A tyrosine on a helix, with valine, alanine and isoleucine side chains nearby, marked one side of the binding site on a cation-binding protein from a Rhodospirillaceae bacterium. A second helical stretch mixed charged, polar and nonpolar residues. All structures and binding effects described here were computed, and none was measured.

The target sequence: MYLDSKIAQLLHDEHQRTVDLMNRLEEAVTGRQTKTAPANDDAATTALLADMNAELQATTGHHFNFEEDNIFPALTAIGDVAIPYILRQEHDLLRNLSEYLLPVVEKARANGFTAESWAEFCELALELVERQISHIQKEEMGLLPTLSGLFEDDRDGELVMLYAEAS

The starting design, an 83-residue minibinder: VEDKREIKKKVKKFKKLLEEFKAKHVKKIMASPKSKPEKYGELDYQFAVLIGKAGLSEEGIKLIDKDIDEELKRLGLLLVFNN

Predicted structure:
């Protein structure tokens, strides 16, 4: 998908990275849904947990805040009320899910998984995959295409700068 | 600020649009080769389009939010991320 808007392209690139991580996560928890947790020194698991820790904090903080502060109001101002309403509700659900999942990830990074924490992680992780992919689909269908004609070049560049500064 | 009569009119319009959408489009979306969360994301997007076509304000959306969830459940389509 090409996008004329720089901020729309930047958000699309972020979405692609998140989808790639969700695919890695899904494969890890569905291909290994046994009673046996991965070893503490497993390199793939170590990398996955580090990436998840960063993603959960960045998504529910910077990415969601930027959209809520700068993007959703712009859609509302042109009369599009339903998309921002639904996406804002989903942000709150994903924030809540991240609040439960982050401590599980942090404990696993420090101490590894027990059988019980692995089962809890798999359940929460599968819910995260399903919710994030559906959420990103809605933004890709209903949010990003609208941005391609909404902002003048100067405003588009300002939004990119704002996104980079809050990072 | 909308009065109650205007909101009820728009909700009635939304329900008509929803019935047409169900008759014509839901089976096509669910038959596509996309993943389950992608299909449900598309259904939710299309419902948002219908809300916009009905002219519903945020107050109007809050009134039908439960109805939308129950209608999807009645169709046998469980929203992965709602509720």
């Amino acid at each position: 998908m090409y996008l004329d808007s720089k901020i729309a392209q930047l958000l699309h690139d972020e979405h692609q990275r998140t989808v790639d991580l969700m695919n890695r996560l899904e494969e890890a928890v569905t291909g290994r849904q046994t009673k046996t947790a991965p070893a503490n020194d497993d390199a793939a698991t170590t990398a996955l947990l580090a990436d998840m820790n960063a993603e959960l904090q960045a998504t529910t903080g910077h990415h969601f805040n930027f959209e809520e502060d700068n993007i959703f109001p712009a859609l509302t101002a042109i009369g599009d009320v339903a998309i921002p309403y639904i996406l804002r509700q989903e942000h709150d659900l994903l924030r809540n899910l991240s609040e439960y999942l982050l401590p599980v990830v942090e404990k696993a990074r420090a101490n590894g998984f027990t059988a019980e924490s692995w089962a809890e992680f798999c359940e929460l992780a599968l819910e995260l995959v399903e919710r994030q992919i559906s959420h990103i689909q809605k933004e890709e269908m209903g949010l990003l295409p609208t941005l391609s004609g909404l902002f003048e070049d100067d405003r588009d560049g300002e939004l990119v700068m704002l996104y980079a500064e809050a990072s | 600020v909308e009065d109650k009569r205007e909101i009820k009119k728009k909700v009635k319009k939304f329900k008509k649009l929803l019935e047409e959408f169900k008759a014509k489009h839901v089976k096509k979306i669910m038959a596509s080769p996309k993943s389950k969360p992608e299909k449900y994301g598309e259904l939710d997007y299309q419902f948002a389009v219908l809300i916009g076509k009905a002219g519903l304000s945020e107050e109007g959306i809050k009134l039908i939010d439960k109805d939308i969830d129950e209608e999807l459940k009645r169709l046998g389509l469980l929203l992965v991320f709602n509720n």

In the starting model, the binder's helix 3 rested E58, I61 and K62 against that tyrosine, target Y85. From helix 2, Y45, A48 and I51 covered a nonpolar patch made of target A82, I83, M141 and G142. Binder D44 formed a salt bridge with target K138, although it also lay near the like charge of target E90. Each variant was built on the best design so far, called the baseline, and compared with it.

The first swap, K34L, replaced a binder loop lysine that grazed target Q137. It was predicted to impair binding. No reliable pose emerged, so the cause was uncertain, though leucine may have been poorly suited to this polar edge.

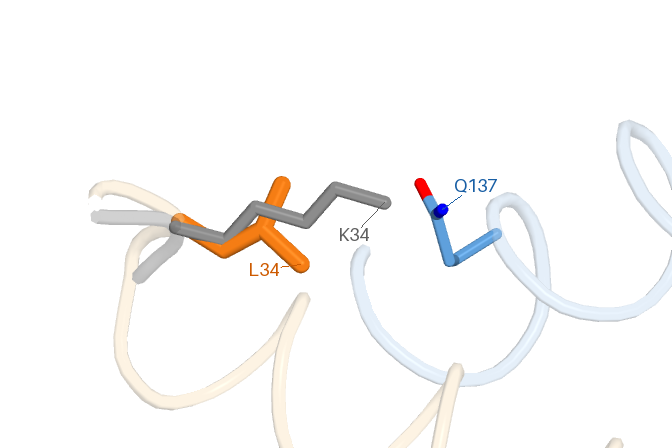
K34L beside target Q137, with the old side chain in gray, the new one in orange and the target in blue. In every panel, a dashed line is a polar contact in that particular model; the text goes by what most predictions agree on, which may be fewer bonds.

The next variant combined S35M, G41Q, A48F and S57V. The two loop serines had brushed target I133 and V81, respectively. In helix 2, G41 had made a backbone hydrogen bond to target S134, and A48 had sat against target I83. Together the swaps impaired predicted binding, and the binder could not be placed with confidence. Larger side chains may have crowded helix 2 off the target, but no single swap could be blamed.

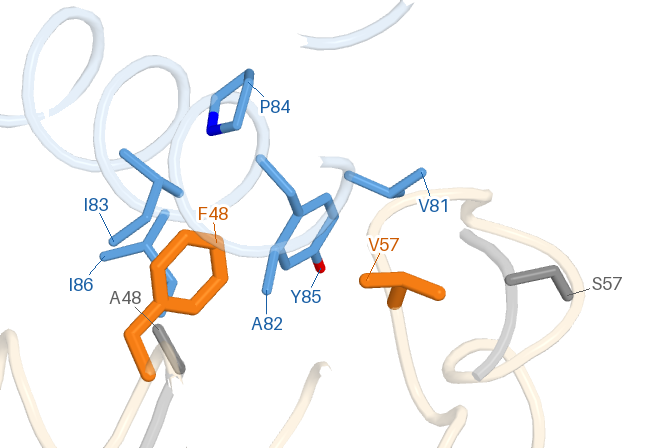
A48F and S57V overlaid on the earlier pose, near target V81 through I86.

V80K put a charge in the binder's C-terminal loop, where valine had made no lasting target contact. The prediction was for impaired binding. With no dependable pose to inspect, the contacts offered no explanation.

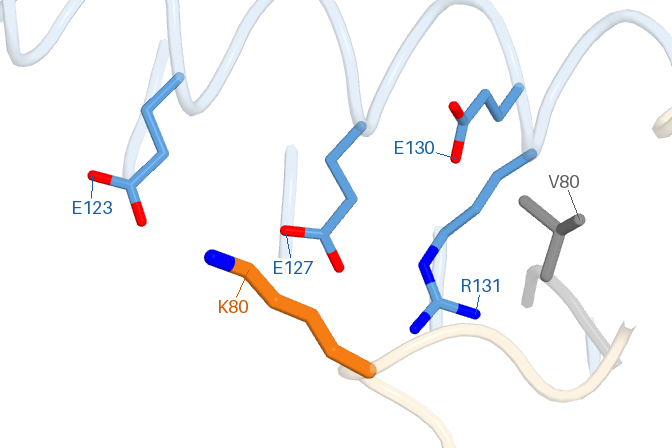
V80K overlaid on the earlier pose, with target E123, E127, E130 and R131.

One position along, F81H replaced a phenylalanine that also lacked a steady partner. Predicted binding was essentially unchanged, and the starting design remained the baseline. The histidine skimmed target E130, while binder Y40 settled against target S134 and binder L79 against target E130. These added contacts apparently brought little net benefit.

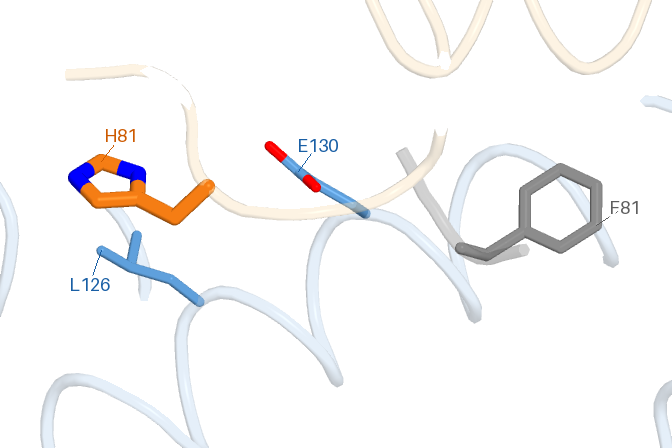
F81H near target L126 and E130, with the old binder overlaid on the new pose.

In helix 3, D65E lengthened an aspartate that only just reached target Y85. This swap was predicted to improve binding greatly, and it entered the baseline. The glutamate formed a hydrogen bond with Y85, probably because one extra methylene brought its carboxylate within reach of the hydroxyl. Other shifts may have contributed: binder Y40 met target S134, binder F81 met target Q89, and binder L79 gained a backbone hydrogen bond to target R131. Binder E42 lost contact with target M141.

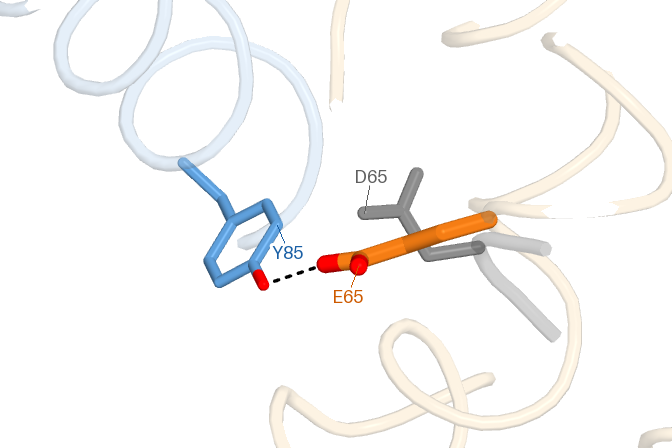
D65E beside target Y85.

Y40Q exchanged the helix 2 tyrosine now lying against target S134 for glutamine. Modelled binding improved by a large margin, and the swap was kept. Glutamine held the same contact, and binder F81 additionally reached target I86. A slimmer, flexible, neutral side chain may have fitted this polar spot better than a ring, though the contacts alone hardly explained so large a gain.

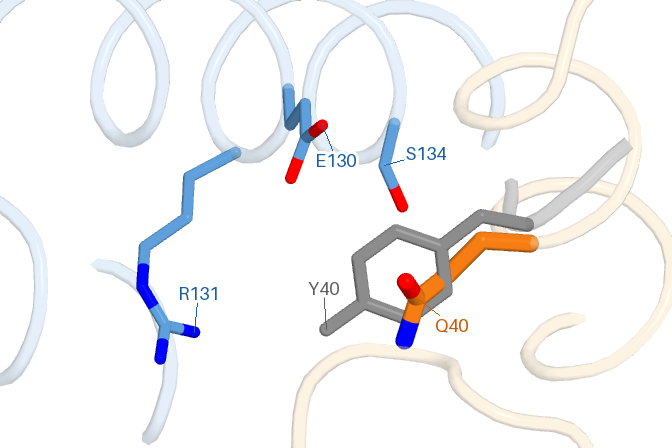
Y40Q with target E130, R131 and S134.

L18F enlarged a helix 1 leucine that had no consistent contact with the target. It was predicted to impair binding severely, and no trustworthy pose was found. The ring may have disturbed the packing of the binder's own helices.

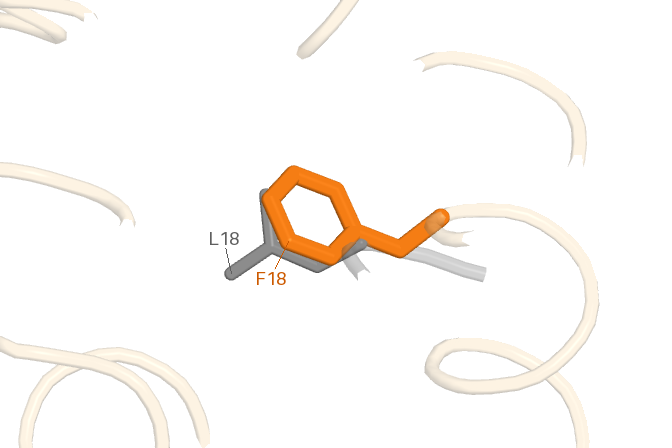
L18F, with no target residue close enough to be drawn.

Back in the C-terminal loop, L79F altered the residue with the backbone hydrogen bond to target R131. Computed binding stayed about level, so the baseline kept leucine. The bond survived, as was reasonable for an interaction that did not need the leucine side chain.

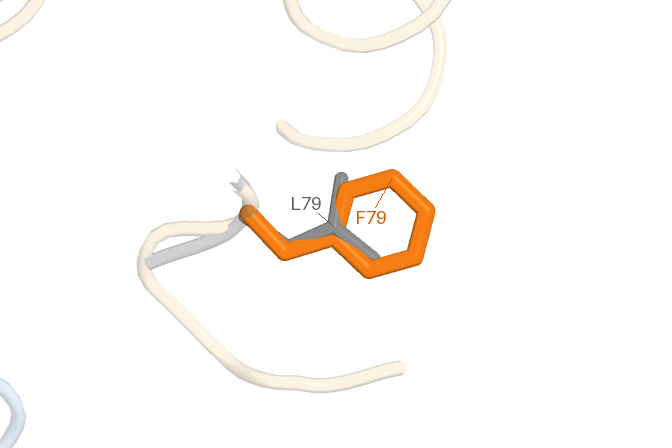
L79F, with no target residue near enough to appear.

The following variant joined K27A, G41A and K62R with L79F. K27 in helix 1 had no steady partner and K62 by now only grazed target Y85, while G41 and L79 made backbone hydrogen bonds to target S134 and R131, respectively. The set was predicted to improve binding, and all four swaps were carried forward. A41 nestled against target S134 and Q137, and F79 kept its bond while reaching target L93. A27 and R62 added no contacts. Binder K36 gained a salt bridge to target E130, and binder P37 shifted from that glutamate to target S134. The alanine methyl may have filled a small gap while the phenylalanine found a nonpolar partner, but the credit could not be divided, and L79F alone had been neutral.

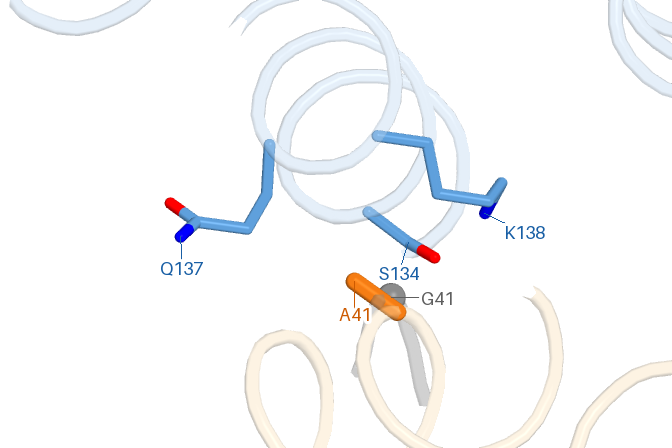
G41A with target S134, Q137 and K138.

Q40R placed a positive charge where glutamine had leaned on target S134. Predicted binding was strongly impaired. The arginine lay near target K138, suggesting repulsion between like charges. The binder's loop shifted too, with L78 losing the contacts it had made with target E130 and R131, and F79 trading target L93 for E130.

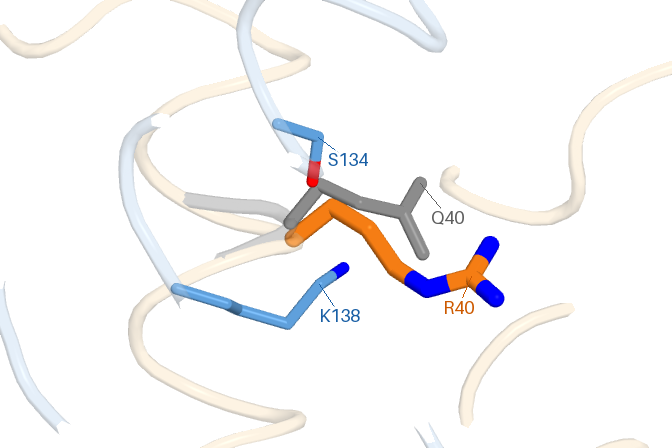
Q40R with target S134 and K138.

D44Y, Y45T, I61W and N82F were then tried together. D44 had paired with target K138, Y45 had covered target I83, M141 and G142, I61 had pressed on target Y85, and N82 had brushed target L93. This variant was predicted to impair binding sharply and gave no credible pose. Losing both a salt bridge and a broad aromatic contact was a plausible cause, although the added bulk could also have mattered.

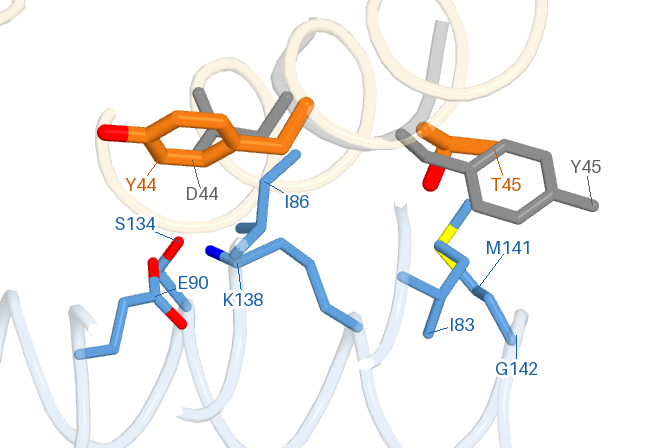
D44Y and Y45T overlaid on the earlier pose, with target residues including I83, E90, K138 and M141.

E65F substituted a ring for the glutamate hydrogen-bonded to target Y85. The result was a large predicted impairment. Phenylalanine still lay against Y85 but could not make that bond, and binder Q40 and L78 lost their packing. This suggested that a polar partner for the tyrosine was worth more here than ring contact.

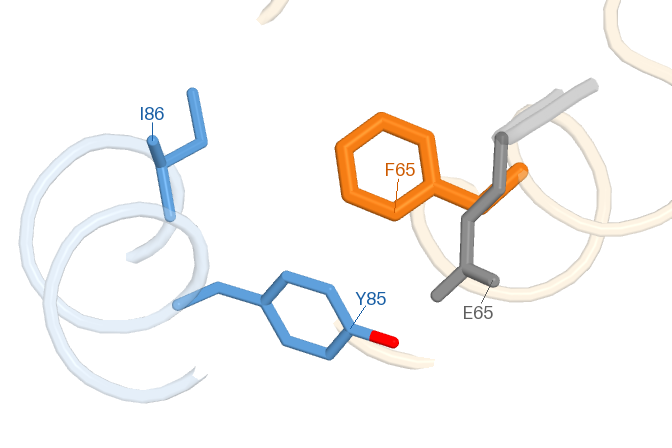
E65F with target Y85 and I86.

Another variant carried A41G, Y45R, S57D and F79Q. A41 had fitted against target S134 and Q137, Y45 had covered the nonpolar patch, S57 had skimmed target V81, and F79 had engaged target L93 and R131. The combination greatly impaired modelled binding. G41 and Q79 made only glancing contacts, R45 kept target M141 and G142 but lost I83, and D57 remained peripheral. The salt bridge from binder K36 also disappeared. Thinner packing at several places was the likely cause, with no swap isolated.

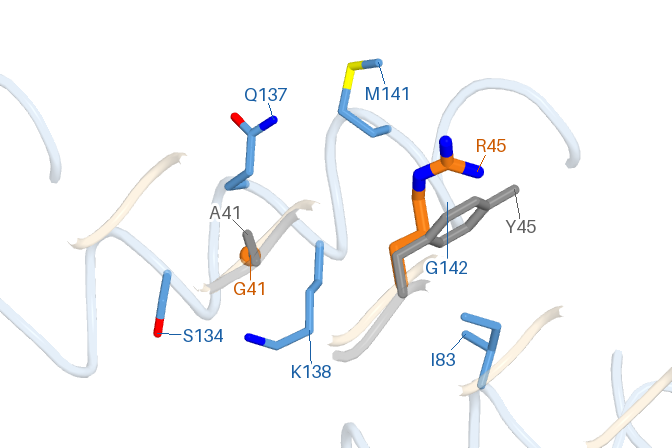
Y45R and A41G with target I83, S134, Q137, K138, M141 and G142.

A41H enlarged the alanine tucked against target S134 and Q137. Binding was predicted to be heavily impaired. Histidine reached target Q137, K138 and M141, but binder K36 lost its salt bridge and binder P37 left target I133 and S134. The ring probably levered the start of helix 2 away, consistent with the poor showing of the variant containing G41Q.

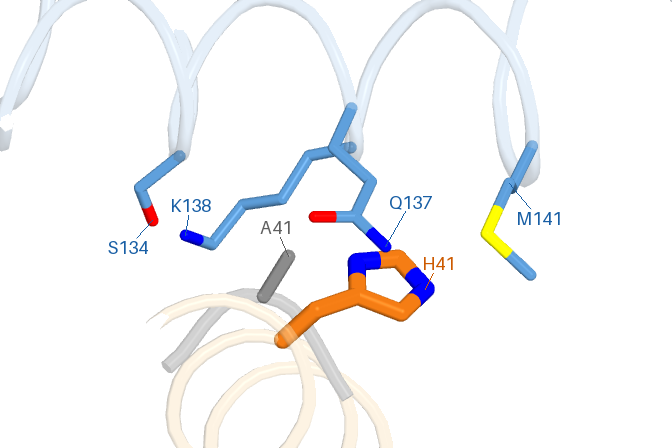
A41H with target S134, Q137, K138 and M141.

D44E, E65Q, F79L and F81M made up a further variant. D44 had paired with target K138, E65 had bonded to target Y85, F79 had engaged target L93 and R131, and F81 had lain across target Y85, I86 and Q89. These swaps were predicted to impair binding substantially. E44 preserved the salt bridge, but Q65 had no stable contact, L79 kept only its backbone bond, and M81 retained only target Y85. Binder Q40 also left target S134. Chemically mild changes seemed to have added up, though their separate costs were unknown.

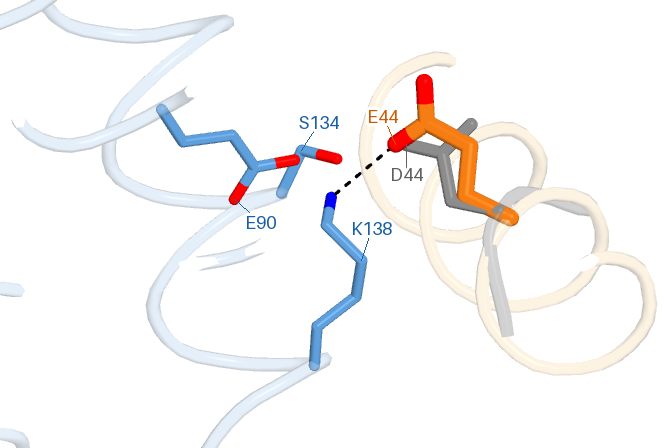
D44E with target E90, S134 and K138.

The best design overall carried K27A, Y40Q, G41A, K62R, D65E and L79F. It was predicted to bind far better than the start, and its interface was modelled with confidence.

Its sequence: VEDKREIKKKVKKFKKLLEEFKAKHVAKIMASPKSKPEKQAELDYQFAVLIGKAGLSEEGIRLIEKDIDEELKRLGLLFVFNN

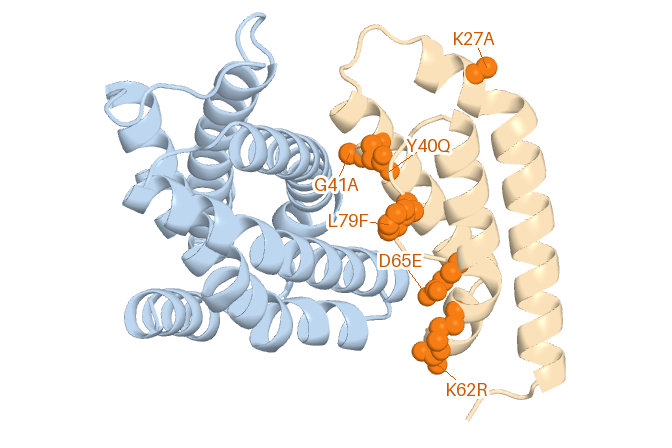
The final complex, with the target in pale blue, the binder in pale orange and side chains that differ from the start as orange spheres.

The predictions most clearly favored glutamate at binder position 65, hydrogen-bonded to target Y85, and neutral glutamine at 40, against target S134. They also favored a small residue at 41, with alanine in the best design. On less direct evidence from combined swaps, they favored an acid at 44 for target K138, tyrosine at 45 over target I83 and M141, a small side chain at 48, and phenylalanines at 79 and 81 against the target helix running from Y85 to L93. They disfavored positive charge at 40, bulk at 41 and loss of the hydrogen bond at 65. Swaps with little or no direct target contact also called for care, since K34L, V80K and L18F each impaired predicted binding.